The target is avian cystatin A: MVLGNNFSGRPSSEPLHISKKFPATMMTGGLSDPKPATAEVQHLADQVKPQLESRENKTYQTFTAIIYRTQVVAGTNYFIKVQISDEYIHLKIFQALPHENQHPSLTGYQTGKTRDDPLVYF

The starting design is an 86-residue helical minibinder: QIRYEDFDSEERKFYRVNKNFFEYALEEVGDSELVFETLKGVYEAKVRSTKSKESARKMKRAWRLFEKEIKKFVKELKKEAEAAAQ

The predicted pose of the binder on its target:
Amino acid sequence: MVLGNNFSGRPSSEPLHISKKFPATMMTGGLSDPKPATAEVQHLADQVKPQLESRENKTYQTFTAIIYRTQVVAGTNYFIKVQISDEYIHLKIFQALPHENQHPSLTGYQTGKTRDDPLVYF
Amino acid sequence: QIRYEDFDSEERKFYRVNKNFFEYALEEVGDSELVFETLKGVYEAKVRSTKSKESARKMKRAWRLFEKEIKKFVKELKKEAEAAAQ
Repeated sequence: MVLGNNFSGRPSSEPLHISKKFPATMMTGGLSDPKPATAEVQHLADQVKPQLESRENKTYQTFTAIIYRTQVVAGTNYFIKVQISDEYIHLKIFQALPHENQHPSLTGYQTGKTRDDPLVYF
Repeated sequence: QIRYEDFDSEERKFYRVNKNFFEYALEEVGDSELVFETLKGVYEAKVRSTKSKESARKMKRAWRLFEKEIKKFVKELKKEAEAAAQ
């Protein structure tokens, strides 16, 4: 009956792939569909939480990852919608390949988001 | 028999976090079984990592009520989706 409105399959006049002018592998890469945040995604958010708190000069009592999207980039970019109250923050986190033994890094973020703001590339 | 009105403030917070996750993720993802199973995994991991036995007990109590209510809801959604597809 009532379902989420995360539907993007409108009969678009064209597929999402780009013409030969720019090979698909050289574009921003495939940004995944939104997925529910797993325990691993919450852990990733928690690992960068101190960086965010330092930059914002705030302490967040609630920091719940809700959904995420990924992009493969010689590692993985994670775009995560995090609830901090009735307000949301979108995080961009780079995770290097496992053998590189690097900590995840907070490479961007957007504050003042609402529940309905879509999680998009930035 | 576990009821929301019998919860203390911490139990109510745990219940609300689960409910909000389910509702918000479902709206974006659209697959109620995936959202529920993912949230169940998040819950289990949180219980395992919680050092306070009292907090873990409260998380479990809040989960039991949440799970009971959401399982009914998910079952109703599947029934309605199947009927609509016929």

The site combines a target loop, Lys35 to Thr38, with strand residues Ile66, Ile67 and Tyr88 and a second loop bearing Arg115 and Asp116. From binder helix 1, Phe21, Tyr24, Glu28 and Val29 lie across the first loop and strands, while Glu27 pairs with target Arg115. From helix 2, Leu34, Thr38 and Val42 cover target Pro36 and Thr38. All structures and effects on binding described here come from computation, not experiment.

Val35Phe, in helix 2, is predicted to impair binding. The valine only grazes target Pro36, and the variant cannot be placed reliably on the target. There may be too little room for a ring, and the starting design remains the incumbent.

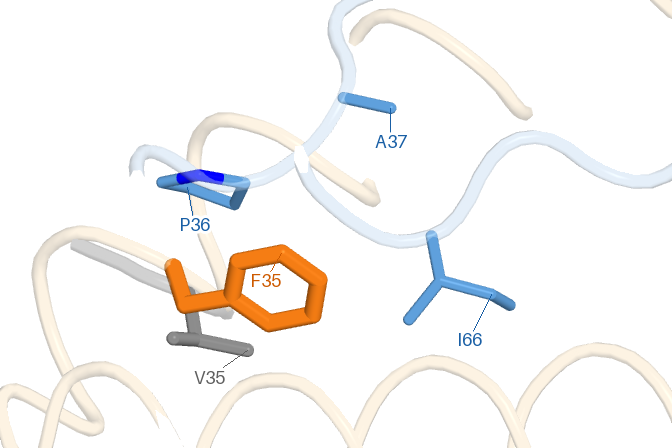
Val35Phe, laid onto the earlier pose, with the old side chain gray, the new one orange and target Pro36, Ala37 and Ile66 blue. These views use one predicted model apiece and draw its polar contacts as dashes; only those that persist from model to model count as bonds in the text.

Phe73Val, in helix 3, is expected to enhance affinity greatly. Neither side chain makes a consistent target contact, so direct contacts do not explain the gain. The binder shifts, perhaps because its helices settle differently around the smaller residue. This variant becomes the incumbent.

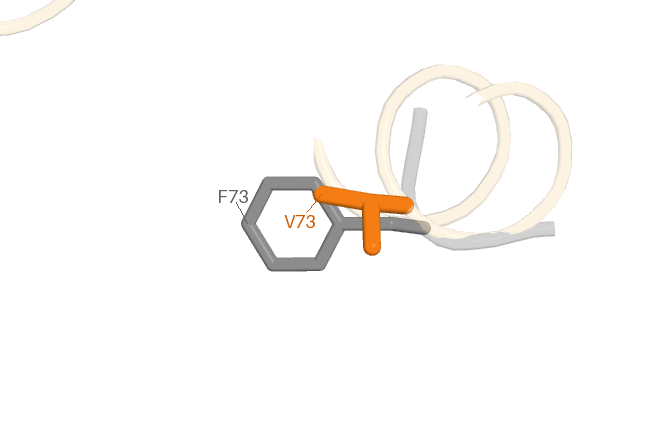
Phe73Val, with no target residue near enough to be drawn.

With Ala45Lys, in helix 2, predicted affinity decreases. The lysine rests against target Ala39, which the alanine only brushed. That added contact may not repay the cost of confining a flexible, charged side chain, and alanine stays.

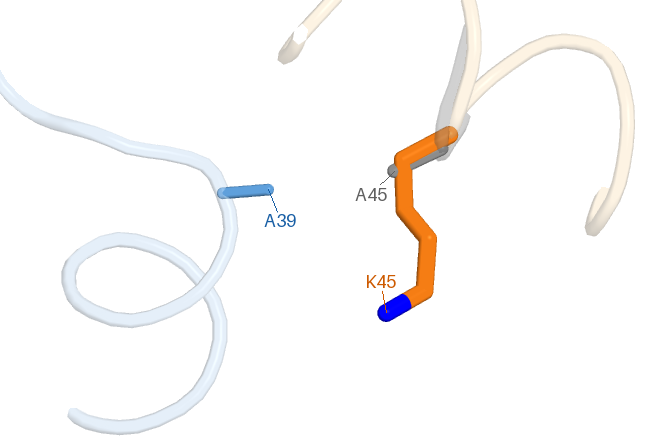
Ala45Lys beside target Ala39.

Phe21Val, in helix 1, leaves predicted binding about unchanged. The ring covers target Pro36, Ala37 and Ile66, whereas valine only skims Thr64, Ala65 and Ile66. Binder Val35 loses target Pro36, but binder Tyr24 gains target Ile66, which may compensate. The incumbent keeps Phe21.

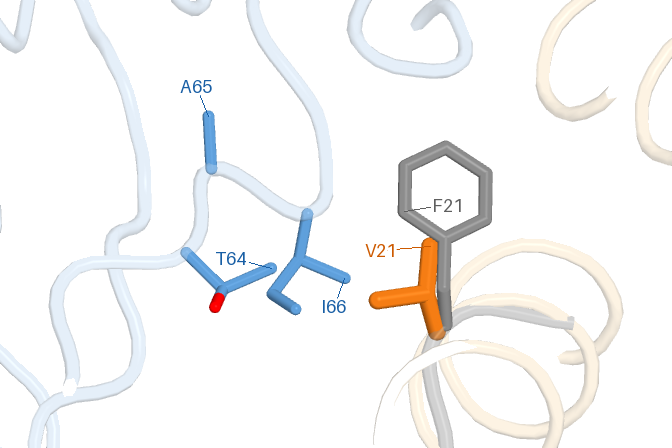
Phe21Val with target Thr64, Ala65 and Ile66, the old binder laid onto the new pose.

Tyr24Ile, in helix 1, is predicted to improve binding substantially. Isoleucine keeps the tyrosine's contacts with target Tyr88 and Arg115 and adds Ile66, suggesting that a compact, branched side chain suits this hydrophobic patch. As the pose shifts, binder Val17 meets target Thr64, binder Lys19 meets target Phe7, and binder Glu23 forms a salt bridge with target Arg115. The mutation joins Val73 in the incumbent.

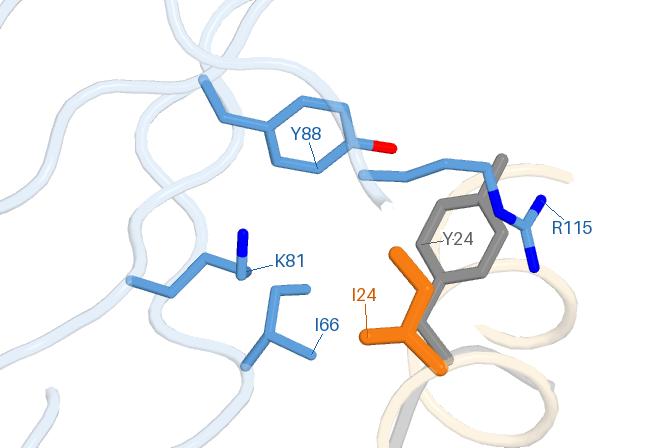
Tyr24Ile with target Ile66, Lys81, Tyr88 and Arg115, the old binder laid onto the new pose.

Phe21Pro is expected to reduce affinity. Of the ring's target partners, now Pro36, Ala37, Ala65 and Ile66, proline retains only Ile66. The binder moves, losing the contacts just gained by its Val17, Lys19 and Glu23. Proline lacks a backbone hydrogen-bond donor and probably distorts helix 1, and it is not kept.

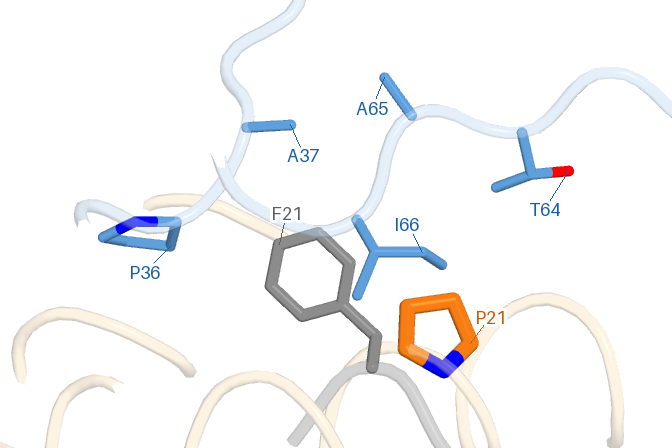
Phe21Pro with target Pro36, Ala37, Thr64, Ala65 and Ile66.

Leu34Phe in helix 2 and Glu76Gln in helix 3 together reduce predicted affinity sharply. In the incumbent, Leu34 sits against target Pro36 and Glu76 against target Met1, but the variant finds no dependable pose. Crowding at the proline is plausible, although neither mutation is tested alone. Both are dropped.

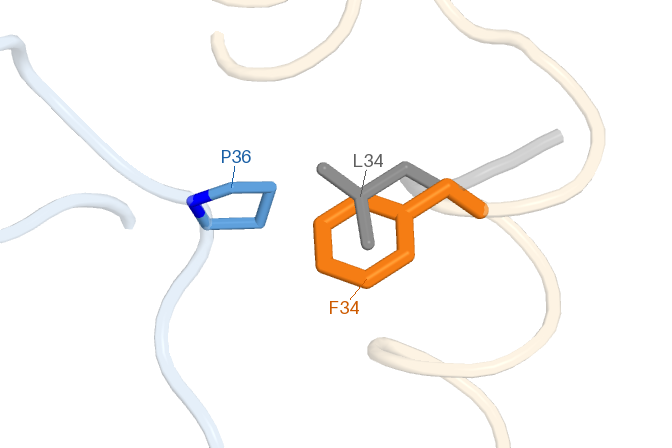
Leu34Phe beside target Pro36.

Pairing Phe21Pro with Met59Leu, in helix 3, is predicted to impair binding severely. Proline again keeps only target Ile66, and binder Val17, Lys19 and Glu23 lose their partners. In the shifted pose, binder Ala25 reaches target Pro36 and binder Glu27 pairs with target Arg115. Neither residue at position 59 steadily touches the target, so the greater loss than with proline alone may reflect packing within the binder. The incumbent stands.

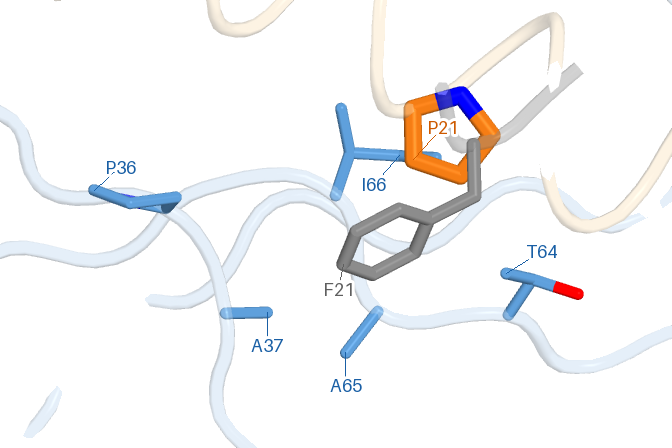
Phe21Pro in the paired variant, with target Pro36, Ala37, Thr64, Ala65 and Ile66.

Predicted affinity decreases steeply with Glu23Met, in helix 1. Neutral methionine cannot reproduce the glutamate's salt bridge to target Arg115, and the variant's placement becomes uncertain. The charge probably helps orient this incumbent, which keeps Glu23.

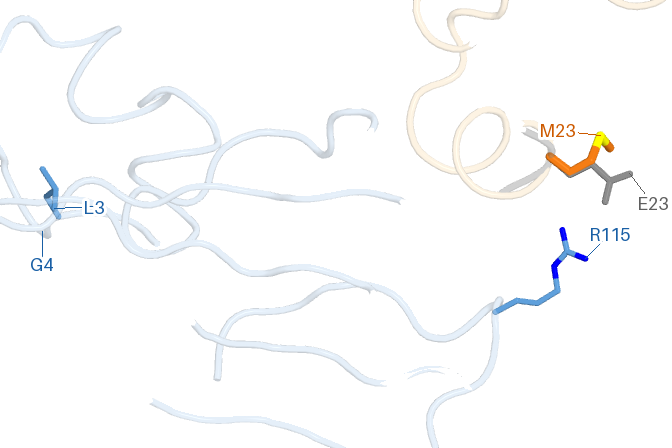
Glu23Met with target Leu3, Gly4 and Arg115.

The reversion Val73Phe is expected to reduce affinity. Valine by now touches target Leu3, while phenylalanine lies against target Phe7. The pose changes, and binder Lys19, Leu26 and Glu76 lose target Phe7, Ile18 and Met1, respectively. Bulk here again seems to alter how the whole binder sits, and valine stays.

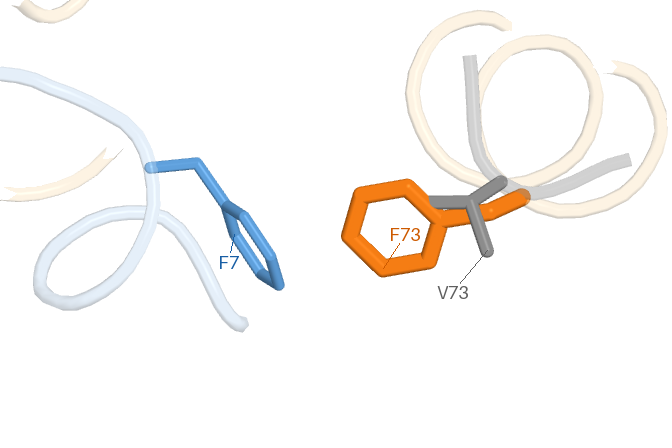
Val73Phe with target Phe7, the old binder laid onto the new pose.

Phe21Val combined with Phe66Leu, in helix 3, is predicted to improve binding. Valine keeps target Ile66 but gives up Pro36, Ala37 and Ala65, while binder position 66 has no stable target contact before or after. The binder shifts: its Val17 gains target Thr62, its Glu27 replaces Glu23 opposite target Arg115, and its Lys19 and Leu26 leave target Phe7 and Ile18. Phe21Val alone was neutral in an earlier background, so the gain cannot be assigned to either mutation. Both enter the incumbent.

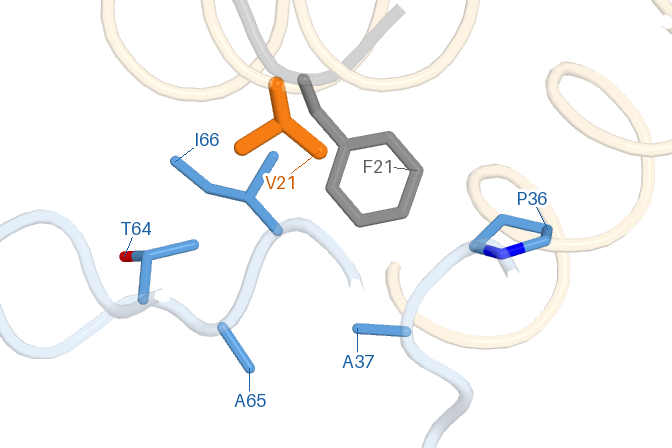
Phe21Val with target Pro36, Ala37, Thr64, Ala65 and Ile66.

Predicted binding is essentially unchanged by Glu27Asp, in helix 1. The shorter acid preserves the salt bridge to target Arg115 and no longer lies close to the negative charge of target Asp116. Either acid appears to serve, and the incumbent retains glutamate.

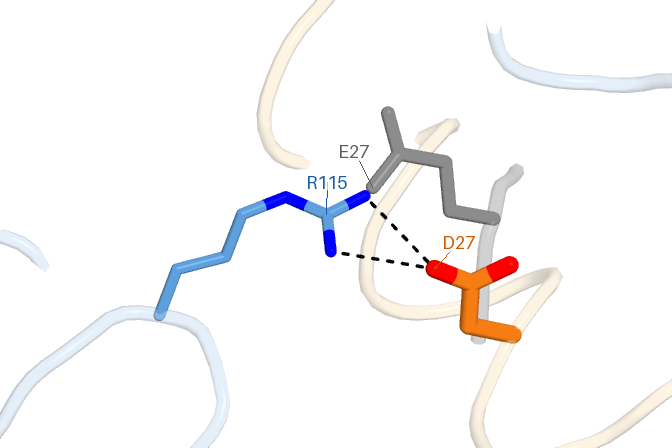
Glu27Asp beside target Arg115.

Val42Tyr, in helix 2, is predicted to impair binding. Tyrosine trades the valine's contact with target Thr38 for Ala39 and Gln42, and binder Val17 loses target Thr62. The long ring seems to overshoot the loop, so valine is kept.

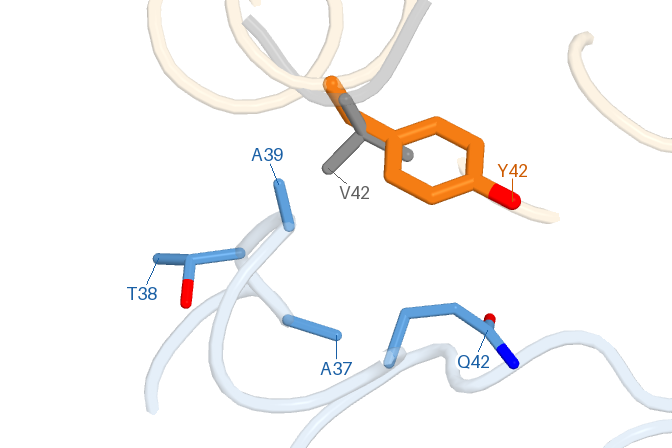
Val42Tyr with target Ala37, Thr38, Ala39 and Gln42.

Glu80Leu, in helix 3, makes little difference to predicted affinity. Neither residue engages the target consistently, which fits a position outside the interface, although binder Val17 loses target Thr62. The mutation is not carried forward.

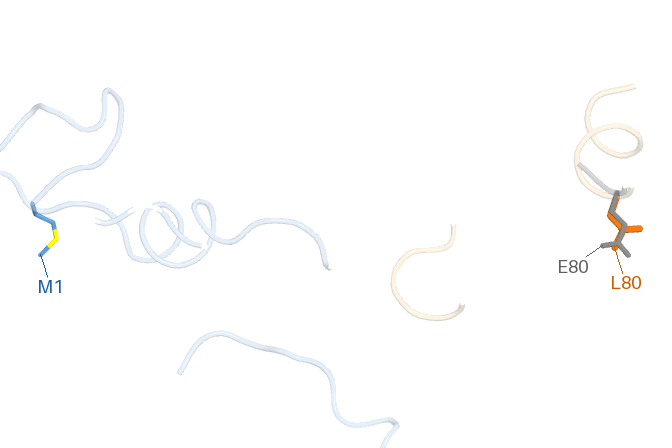
Glu80Leu with target Met1.

With Val21Met and Glu80Phe together, predicted binding is greatly reduced. Methionine touches target Ile66 as valine does, and position 80 still has no lasting target contact. Binder Val35 gains target Pro36, while binder Val17 loses target Thr62. These small changes do not explain so large a loss or show which mutation causes it, and neither is kept.

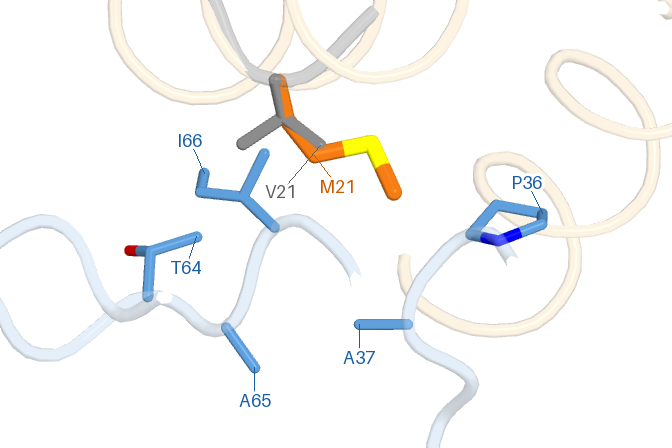
Val21Met with target Pro36, Ala37, Thr64, Ala65 and Ile66.

Asn20Tyr, in helix 1, is expected to reduce affinity. Asparagine hydrogen-bonds to target Gln83 and Tyr88, whereas tyrosine makes only glancing contact with Gln83 and Arg115. The binder shifts so that its Lys19 and Glu23 touch target Phe7, with Glu23 also pairing with target Arg115. These gains apparently cannot replace the hydrogen bonds, and asparagine stays.

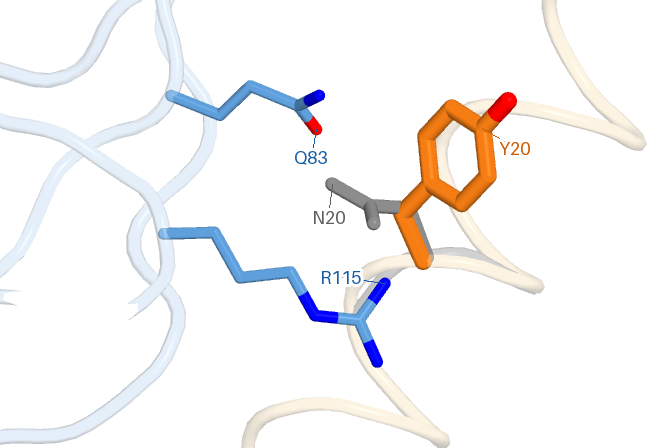
Asn20Tyr with target Gln83 and Arg115, the old binder laid onto the new pose.

Thr38Leu, in binder helix 2, brings a large decrease in predicted affinity. Both side chains lie against target Pro36 and Thr38, and binder Val35 gains target Pro36, so the contacts offer no clear cause. Leucine may be too large or too nonpolar for this partly polar loop, and the incumbent keeps threonine.

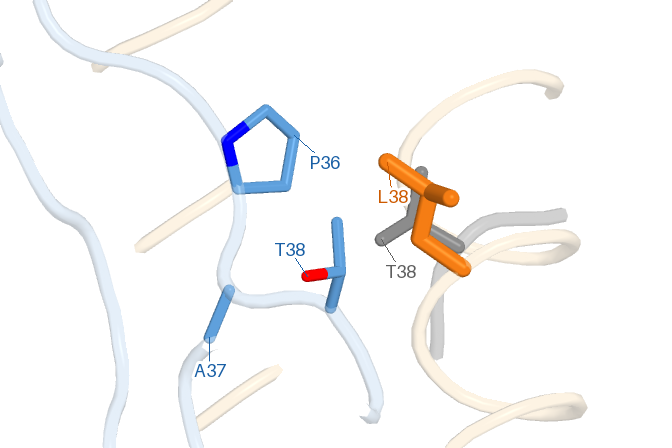
Binder Thr38Leu with target Pro36, Ala37 and Thr38.

The best design overall carries Phe21Val, Tyr24Ile, Phe66Leu and Phe73Val, and is predicted to bind far better than the start, with a confidently modelled interface: QIRYEDFDSEERKFYRVNKNVFEIALEEVGDSELVFETLKGVYEAKVRSTKSKESARKMKRAWRLLEKEIKKVVKELKKEAEAAAQ

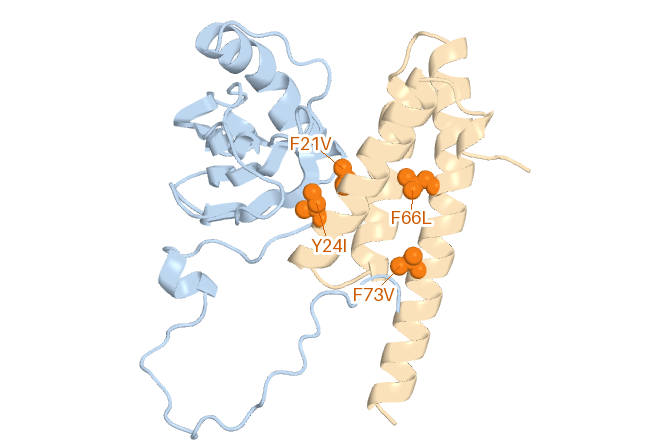
The final complex, with the target pale blue, the binder pale orange and side chains that differ from the start as orange spheres.

The predictions favor a binder whose helix 1 lays compact aliphatic side chains along the target's strands: Val17 at target Thr62 and Thr64, Val21 at target Ile66, and Ile24 among target Ile66, Tyr88 and Arg115. Polar residues frame this patch. Binder Lys13 hydrogen-bonds to target Thr62, binder Asn20 does so to target Gln83 and Tyr88, and either acid at binder position 27 pairs with target Arg115. Binder Glu23 makes that bridge in some poses and appears worth keeping.

Beside this patch, binder Glu28 rests on target Ile67, while binder Val29, Leu34, Thr38 and Val42 cover the target's Lys35 to Thr38 loop with modestly sized side chains. In helix 3, valine is favored over phenylalanine at position 73, even without a steady target contact. The predictions disfavor proline at binder position 21, lysine at 45, leucine at 38 and aromatic rings at 20, 35 and 42. On this surface, they generally reward close fit over added bulk.